# Fitting a Helical Binder to a Methyltransferase Surface

How do you cover a protein surface where oily side chains sit beside amides and charges? Burying hydrocarbon is favorable, but a polar group taken out of water needs a new partner. We meet this problem on our target, an N6 adenine-specific DNA methyltransferase N-terminal domain-containing protein from Heyndrickxia.

The target sequence is: MSISLEQLLSKCKEIMHGKHLFIVQDLLVLKIINDLFEKERREIRKDFLVRGICSKEVDGLIEEPEYFKGFYIPQSARWHNLTRLQKEASLDIYHALNDIVEKNDIDIPLFNTKRLSIPSGQSLRLVKLIDFYNFSPENIKEMYRIIHNWSQENEISSNSLMLLQA

Our starting minibinder, 79 residues long, is: MKKKKKLSPEEKLKILEEKKKQYDEFSKETEEVMEEYFKKKEEGGDKDEIQSLFKRVLFLIIMMFNAPVQMAEIIQEMN

This is the structural model for those sequences.
């Protein structure tokens, strides 16, 4: 691990020139879900192997959504597929986000799917940058802190604009 | 209708206040649920309850994240 989460977020903002930050949010959430999903998947695989189920059969079982307690990520939406994107990266990311929403039957929009008119070059740079970071449950606390600081910065900016309008 | 609606500065400031209130509500709940999640995880409690709490923490963080992103976009448009 070579960068902090704060440094990662700063670099993501730089790639986007401070615009369309909802795609940064969507990709970070996707990466968080992916890392925790893959961790759970490895644990389920170990459990089946300990129970004496052969490796070939286990490979099929760990694709079944019913064995997962967290969010399930269909194969098409898994992070390693996103890291291989070339052209049409923005469209492929959009499809992956929608696949996750559909597979998990989420009532509330988890992702902002209406704002994927972002150049594929920026999207690919974000994916490659975020790929260096490995998320764990403890990172959720750090993510909370950073989002909190971001909200405070926006509140200060909003108050300044309100004073200028008066 | 697909054209961009022009919001007045007063309307934009109103929306910023609404997003701040939304953030405050989610932030408070996030702290409470995160604390419960980590406590239950360390105690080795019911696995289904721990996973349900984690899903809720993640959802709350996403809702928290939406607010500052949307506020930043509105603030940028006001300049």
């Amino acid at each position: 691990m070579s960068i902090s989460l704060e440094q990662l977020l700063s670099k993501c903002k730089e790639i986007m020139h401070g615009k369309h930050l909802f795609i940064v949010q969507d990709l970070l959430v996707l990466k968080i879900i992916n890392d925790l999903f893959e961790k759970e998947r490895r644990e389920i695989r170990k459990d089946f192997l300990v129970r004496g189920i052969c490796s070939k059969e286990v490979d099929g079982l760990i694709e079944e959504p019913e064995y997962f307690k967290g969010f399930y990520i269909p194969q098409s939406a898994r992070w390693h597929n996103l890291t291989r994107l070339q052209k049409e990266a923005s469209l492929d990311i959009y499809h992956a986000l929608n696949d996750i929403v559909e597979k998990n039957d989420i009532d509330i929009p988890l992702f902002n799917t209406k704002r994927l008119s972002i150049p594929s070059g920026q999207s690919l740079r974000l994916v490659k940058l975020i790929d260096f970071y490995n998320f764990s449950p403890e990172n959720i606390k750090e993510m909370y802190r950073i989002i909190h600081n971001w909200s405070q910065e926006n509140e200060i900016s909003s108050n300044s604009l309100m004073l200028l309008q008066a | 209708m697909k054209k961009k609606k022009k919001l007045s500065p007063e309307e934009k400031l109103k929306i910023l206040e609404e997003k701040k209130k939304q953030y405050d509500e989610f932030s408070k709940e996030t702290e409470e649920v995160m604390e419960e999640y980590f406590k239950k995880k360390e105690e080795g409690g019911d696995k289904d309850e721990i996973q349900s709490l984690f899903k809720r923490v993640l959802f709350l963080i996403i809702m928290m994240f939406n607010a500052p992103v949307q506020m930043a976009e509105i603030i940028q448009e006001m300049n």

Every structure here is predicted, and every change in binding is computed rather than measured. At each step, a script makes substitutions in the working design, the best binder so far.

## 1. Lys20→Ser and Thr30→Met

We begin on the binder's first helix, where Lys20 forms a salt bridge with target Glu155 and Thr30 rests against target Tyr144. The variant is a poorer predicted binder. It cannot be placed reliably, so the missing charge pair is only a possible cause.

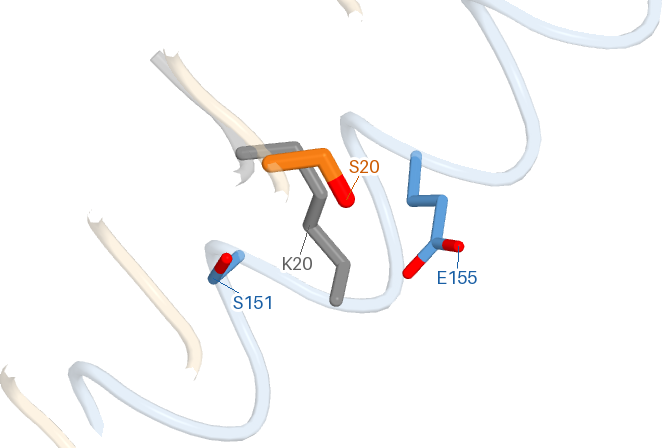
Lys20→Ser near target Ser151 and Glu155, with the old side chain gray, the new one orange and target residues blue. Only one of the repeated predictions is pictured each time, with dashes for its possible hydrogen bonds; the text counts only contacts that most of the models share.

## 2. Leu16→Asn and Phe38→His

On the same helix, Leu16 grazes target Ser158, while Phe38 lies against target Lys141. By the model, binding becomes less likely. No trustworthy pose emerges, though making both positions more polar may cost hydrophobic contact.

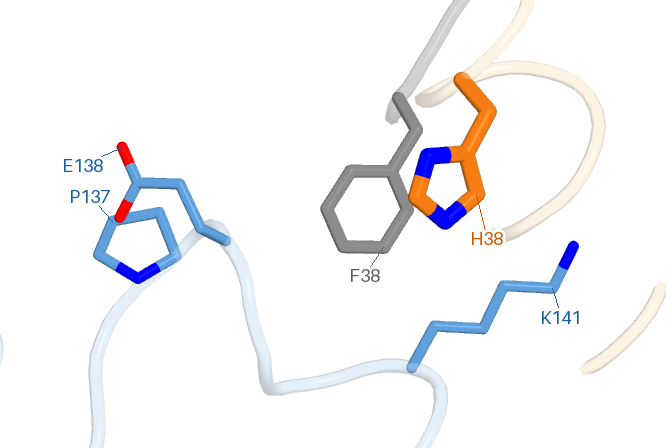
Phe38→His beside target Pro137, Glu138 and Lys141.

## 3. Val57→Ser and Phe65→Leu

Now take the second helix. Val57 touches target Ile140, and Phe65 sits among target Gln25, Leu28, Ile147 and Trp150. We get a poorer predicted binder, with uncertain placement. Shrinking both side chains may leave too little hydrocarbon to bury.

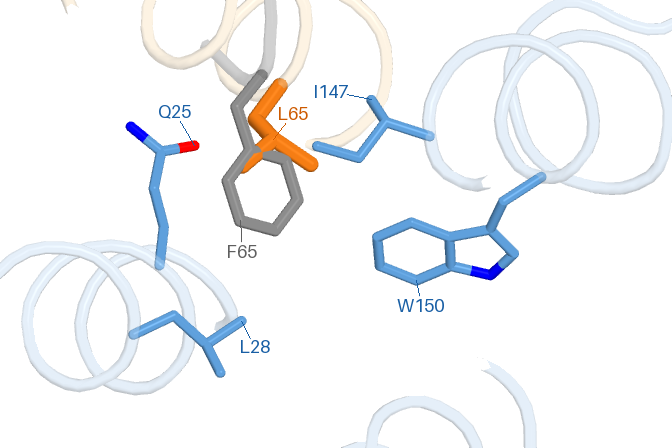
Phe65→Leu among target Gln25, Leu28, Ile147 and Trp150.

## 4. Phe65→Met and Asn66→His

Phe65 occupies that same site, and its neighbor Asn66 hydrogen-bonds to target Gln25. This variant is far more likely to bind, by the model, and becomes the working design.

Met65 keeps contact with target Gln25 and Ile147, while His66 hydrogen-bonds to the target's Asn112 and Leu110 backbone. Binder Phe54 and Phe59 gain packing too. Perhaps flexible methionine eases the fit while histidine reaches the loop, but we cannot separate their contributions.

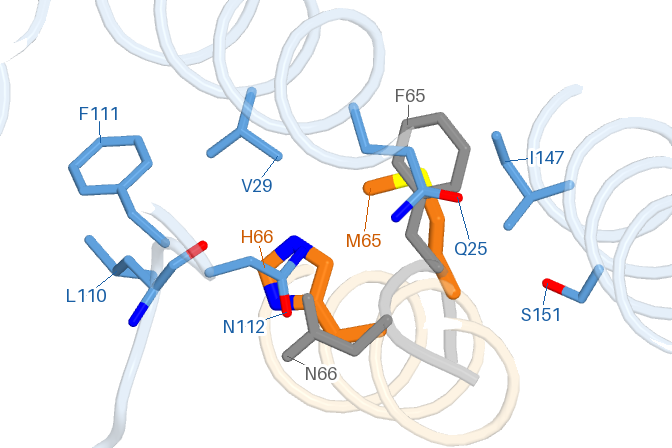
Phe65→Met and Asn66→His with target Gln25, Leu110, Asn112 and Ile147.

## 5. Met64→Trp and Ala72→Gln

Met64 lies against target Tyr144 and His148; Ala72, further along the second helix, has no consistent partner. The result is a much poorer predicted binder. Tryptophan may be too bulky here, but there is no dependable structure to check.

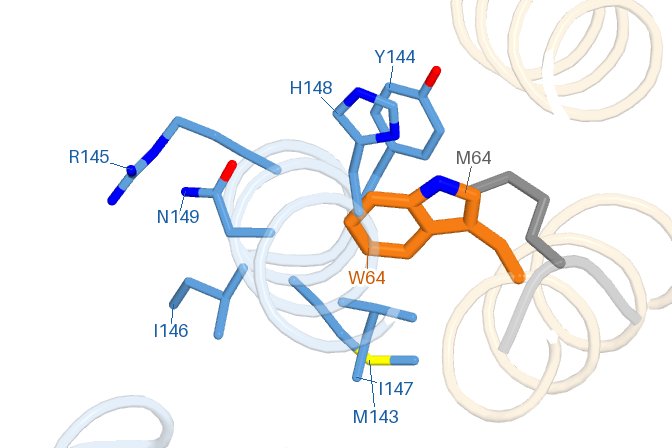
Met64→Trp overlaid on the earlier pose, near target Tyr144, Ile147 and His148.

## 6. Met64→Asp and Pro68→Asn

Again we replace Met64, beside target Tyr144 and His148, now with Pro68, which contacts target Ser151 and Glu155. The model finds this pair less likely to bind.

Asp64 hydrogen-bonds to Tyr144, and Asn68 makes only glancing contact. The binder shifts, and its Ser27 and Glu31 lose their bonds to that tyrosine. The new bond apparently fails to repay these losses.

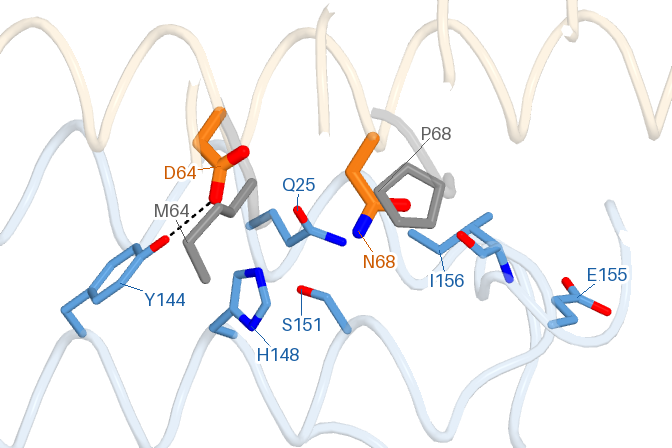
Met64→Asp and Pro68→Asn with target Tyr144, His148, Ser151 and Glu155.

## 7. Tyr23→Arg and Met34→Trp

On the first helix, Tyr23 hydrogen-bonds to target His148 and touches Ser151, while Met34 covers target Lys141 and Tyr144. Binding is far less likely, by the model.

The binder sits differently: Arg23 pairs with target Glu155 and Gln25, and Trp34 meets target Leu36. These attractive contacts probably come at the expense of a better overall arrangement.

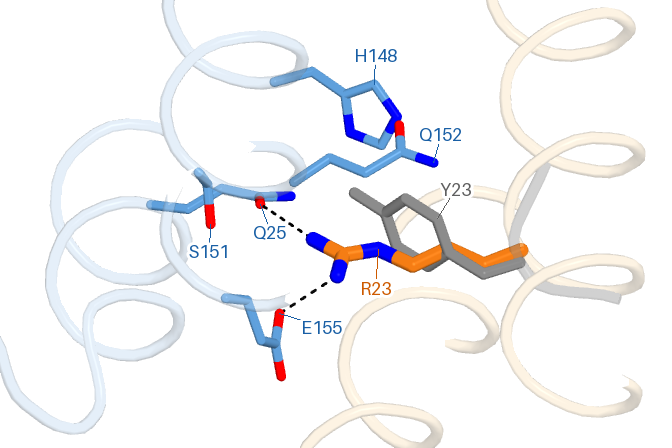
Tyr23→Arg in an overlay, with target Gln25, His148 and Glu155.

## 8. His66→Trp and Gln70→Val

His66 and Gln70 both hydrogen-bond to target Asn112, and His66 also reaches the target's Leu110 backbone. Replacing them gives a far poorer predicted binder with no reliable pose. Disrupted loop bonding is plausible, since tryptophan needs more room and valine's side chain cannot hydrogen-bond.

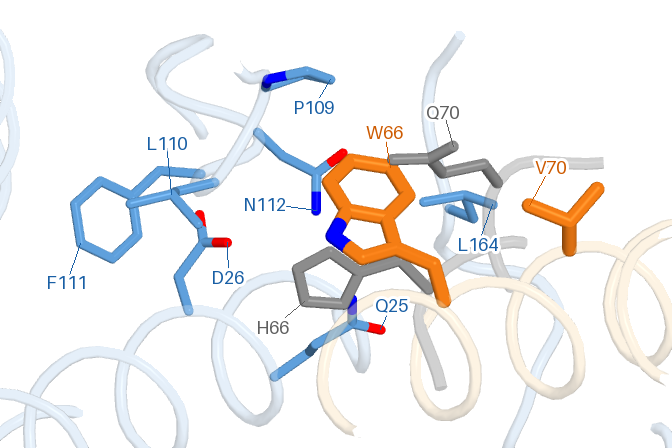
His66→Trp and Gln70→Val near target Gln25, Leu110 and Asn112.

## 9. Leu16→Phe and Glu73→Lys

Leu16 now skims target Met162, and Glu73, on the second helix, leans on target Phe22. The model rates the variant much less likely to bind.

Phe16 finds target Ser160 and Leu164, but Lys73 only brushes target Asn112. Binder Phe54 and Phe59 lose packing, which may outweigh the local gain.

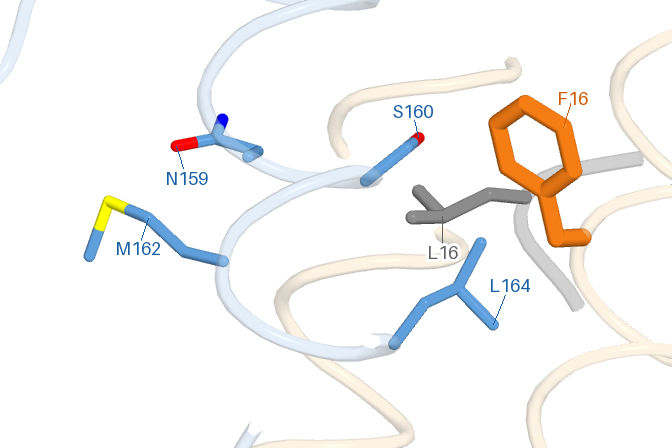
Leu16→Phe near target Ser160, Met162 and Leu164.

## 10. Leu16→His and Met65→Trp

Leu16 hardly reaches target Met162, whereas Met65 nestles against target Gln25 and Ile147. Here we obtain a much poorer predicted binder.

Yet His16 hydrogen-bonds to target Asn159, and Trp65 bonds to target Gln25 while reaching Leu9 and Leu28. Binder Phe54 and Met64 lose some packing, but the contacts do not readily explain so large a decline.

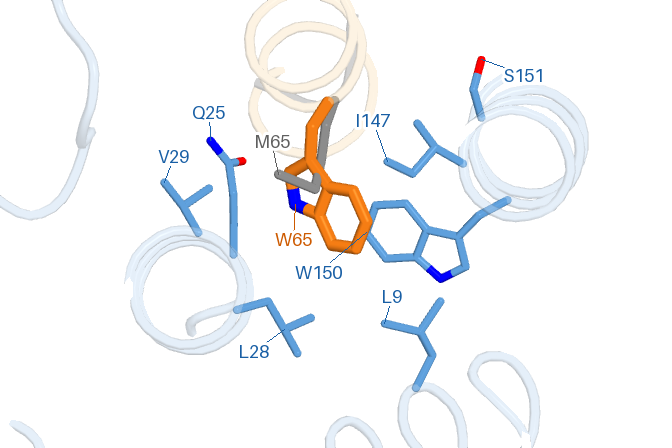
Met65→Trp among target Leu9, Gln25, Leu28 and Ile147.

## 11. Leu16→Gly and Phe38→Met

Leu16 lightly touches target Met162, and Phe38 spans target Ile140 and Lys141. By the model, this version is far less likely to bind.

Neither new residue holds a steady contact, the binder shifts, and its Phe59 leaves target Phe71 and Leu110. Glycine may also loosen the helix.

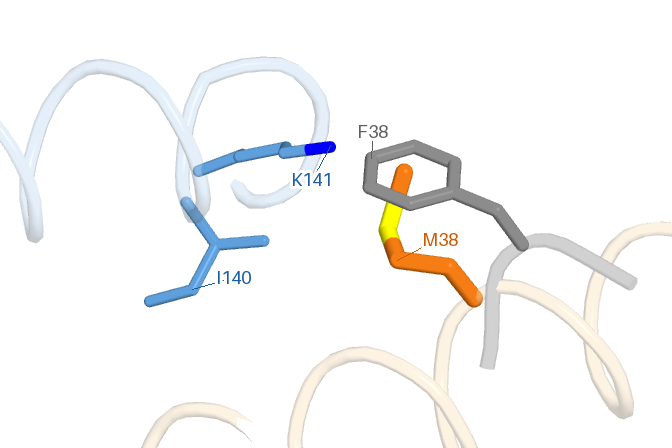
Phe38→Met beside target Ile140 and Lys141.

## 12. Met34→Phe and Phe38→Leu

Met34 and Phe38, a helical turn apart, together cover target Ile140, Lys141 and Tyr144. A far poorer predicted binder results. Moving the aromatic ring along the helix may spoil the fit, although the pose is too uncertain to tell.

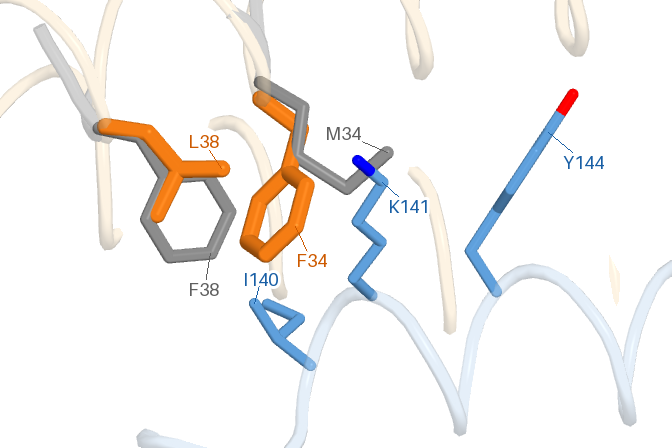
Met34→Phe and Phe38→Leu overlaid on the earlier pose, with target Ile140, Lys141 and Tyr144.

## 13. Phe38→Leu and His66→Ser

Phe38 rests on target Ile140 and Lys141; His66 bonds to target Leu110 and Asn112. The model makes binding less likely.

Leu38 scarcely reaches Lys141, and Ser66 merely grazes target Gln25. The smaller side chains seem too short to maintain the old contacts.

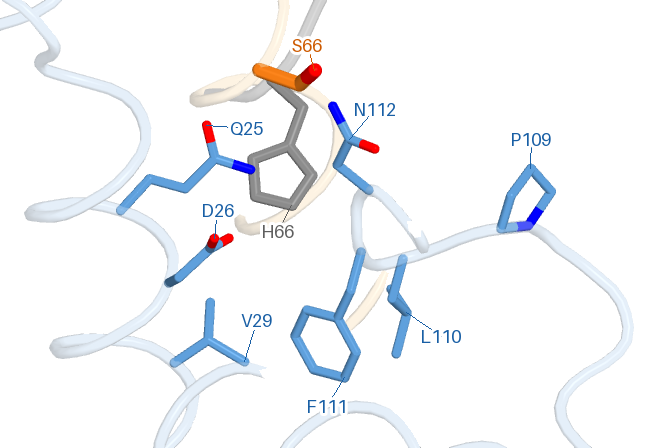
His66→Ser near target Gln25, Leu110 and Asn112.

## 14. Glu31→Phe and Phe38→Ile

Glu31 hydrogen-bonds to target Tyr144, and two turns away Phe38 meets target Ile140 and Lys141. This combination is a much poorer predicted binder.

Phe31 lies against Lys141 and Tyr144 without that bond, and Ile38 makes little contact. The pose shifts and binder Phe59 and Ile61 lose packing, suggesting that the disturbance reaches the second helix.

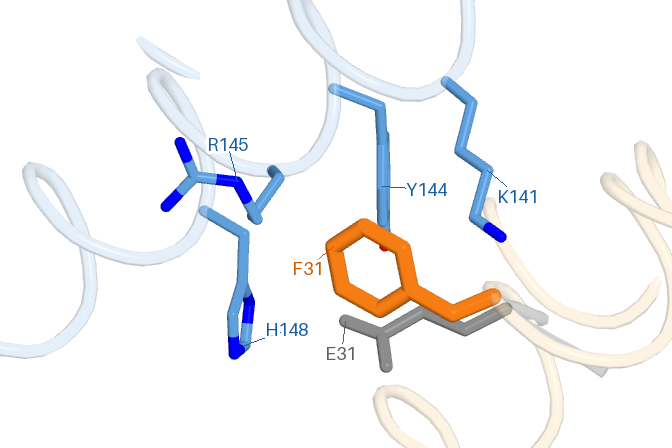
Glu31→Phe in an overlay, with target Lys141, Tyr144 and His148.

## 15. Phe59→Leu and Pro68→Ile

Phe59 contacts target loop residues Phe71 and Leu110, while Pro68 meets target Ser151 and Glu155. The model finds binding far more likely, and both substitutions enter the working design.

Leu59 fits against target Phe71 and Ile108, and Ile68 against target Trp150 and Ser151. His66 gains a hydrogen bond to the target's Pro109 backbone. Isoleucine offers hydrophobic bulk, which Asn68 lacked, and restores the backbone NH missing in proline. That may help, but neither substitution is tested alone.

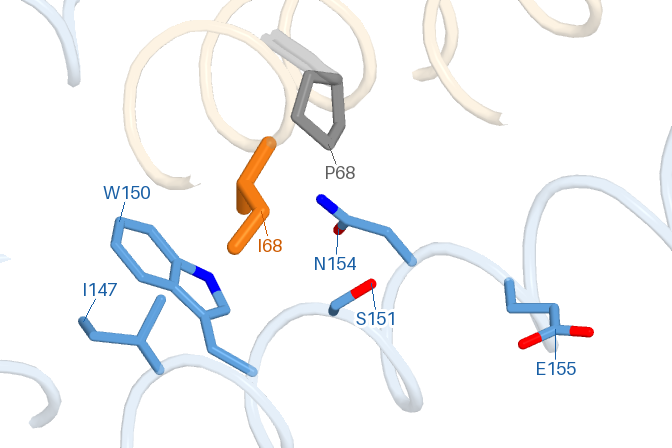
Pro68→Ile beside target Trp150, Ser151 and Glu155.

## 16. Phe38→Leu and His66→Leu

Phe38 still covers target Ile140 and Lys141; His66 now bonds to target Gln25, Asn112 and the Pro109 backbone. The variant is about as likely to bind, by the model, so the working design stays.

Leu38 brushes Lys141, and Leu66 rests on Gln25. New packing by binder Leu16, Lys20 and Met34 may offset the losses. In this background, neither ring appears indispensable.

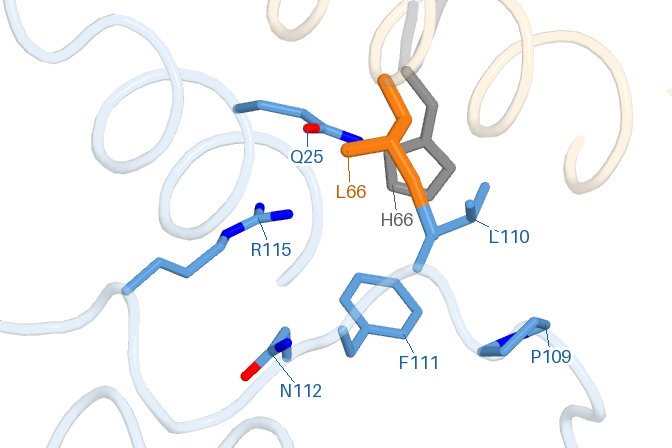
His66→Leu near target Gln25, Pro109 and Asn112.

## What this target asks of a binder

The best design comes from step 15 and carries Phe59→Leu, Phe65→Met, Asn66→His and Pro68→Ile. It is a far better predicted binder than the start, with a confidently modelled interface.

Its sequence is: MKKKKKLSPEEKLKILEEKKKQYDEFSKETEEVMEEYFKKKEEGGDKDEIQSLFKRVLLLIIMMMHAIVQMAEIIQEMN

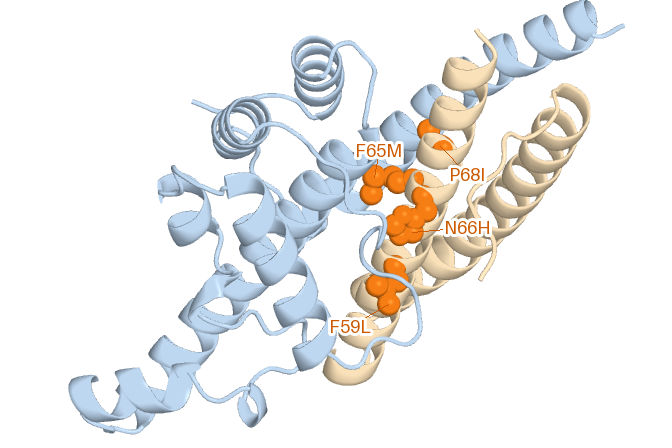
The final complex, with the target pale blue, the binder pale orange and substituted side chains as orange spheres.

The predictions favor a hydrophobic face on the binder's second helix: Phe54, Val57 and Ile61 around target Ile140, Met64 and Met65 against target Ile147, Leu59 by target Phe71, and Ile68 on target Trp150. Histidine at binder position 66 supplies loop hydrogen bonds, although leucine is tolerated in one combination.

On the first helix, they favor keeping Tyr23 bonded to target His148, Ser27 and Glu31 bonded to target Tyr144, and Met34 and Phe38 over target Lys141.

They disfavor variants with tryptophan at binder positions 34, 64, 65 or 66, or small polar residues at 57, 64 or 68. Because every substitution comes with a partner, these warnings apply most firmly to the pairs tried.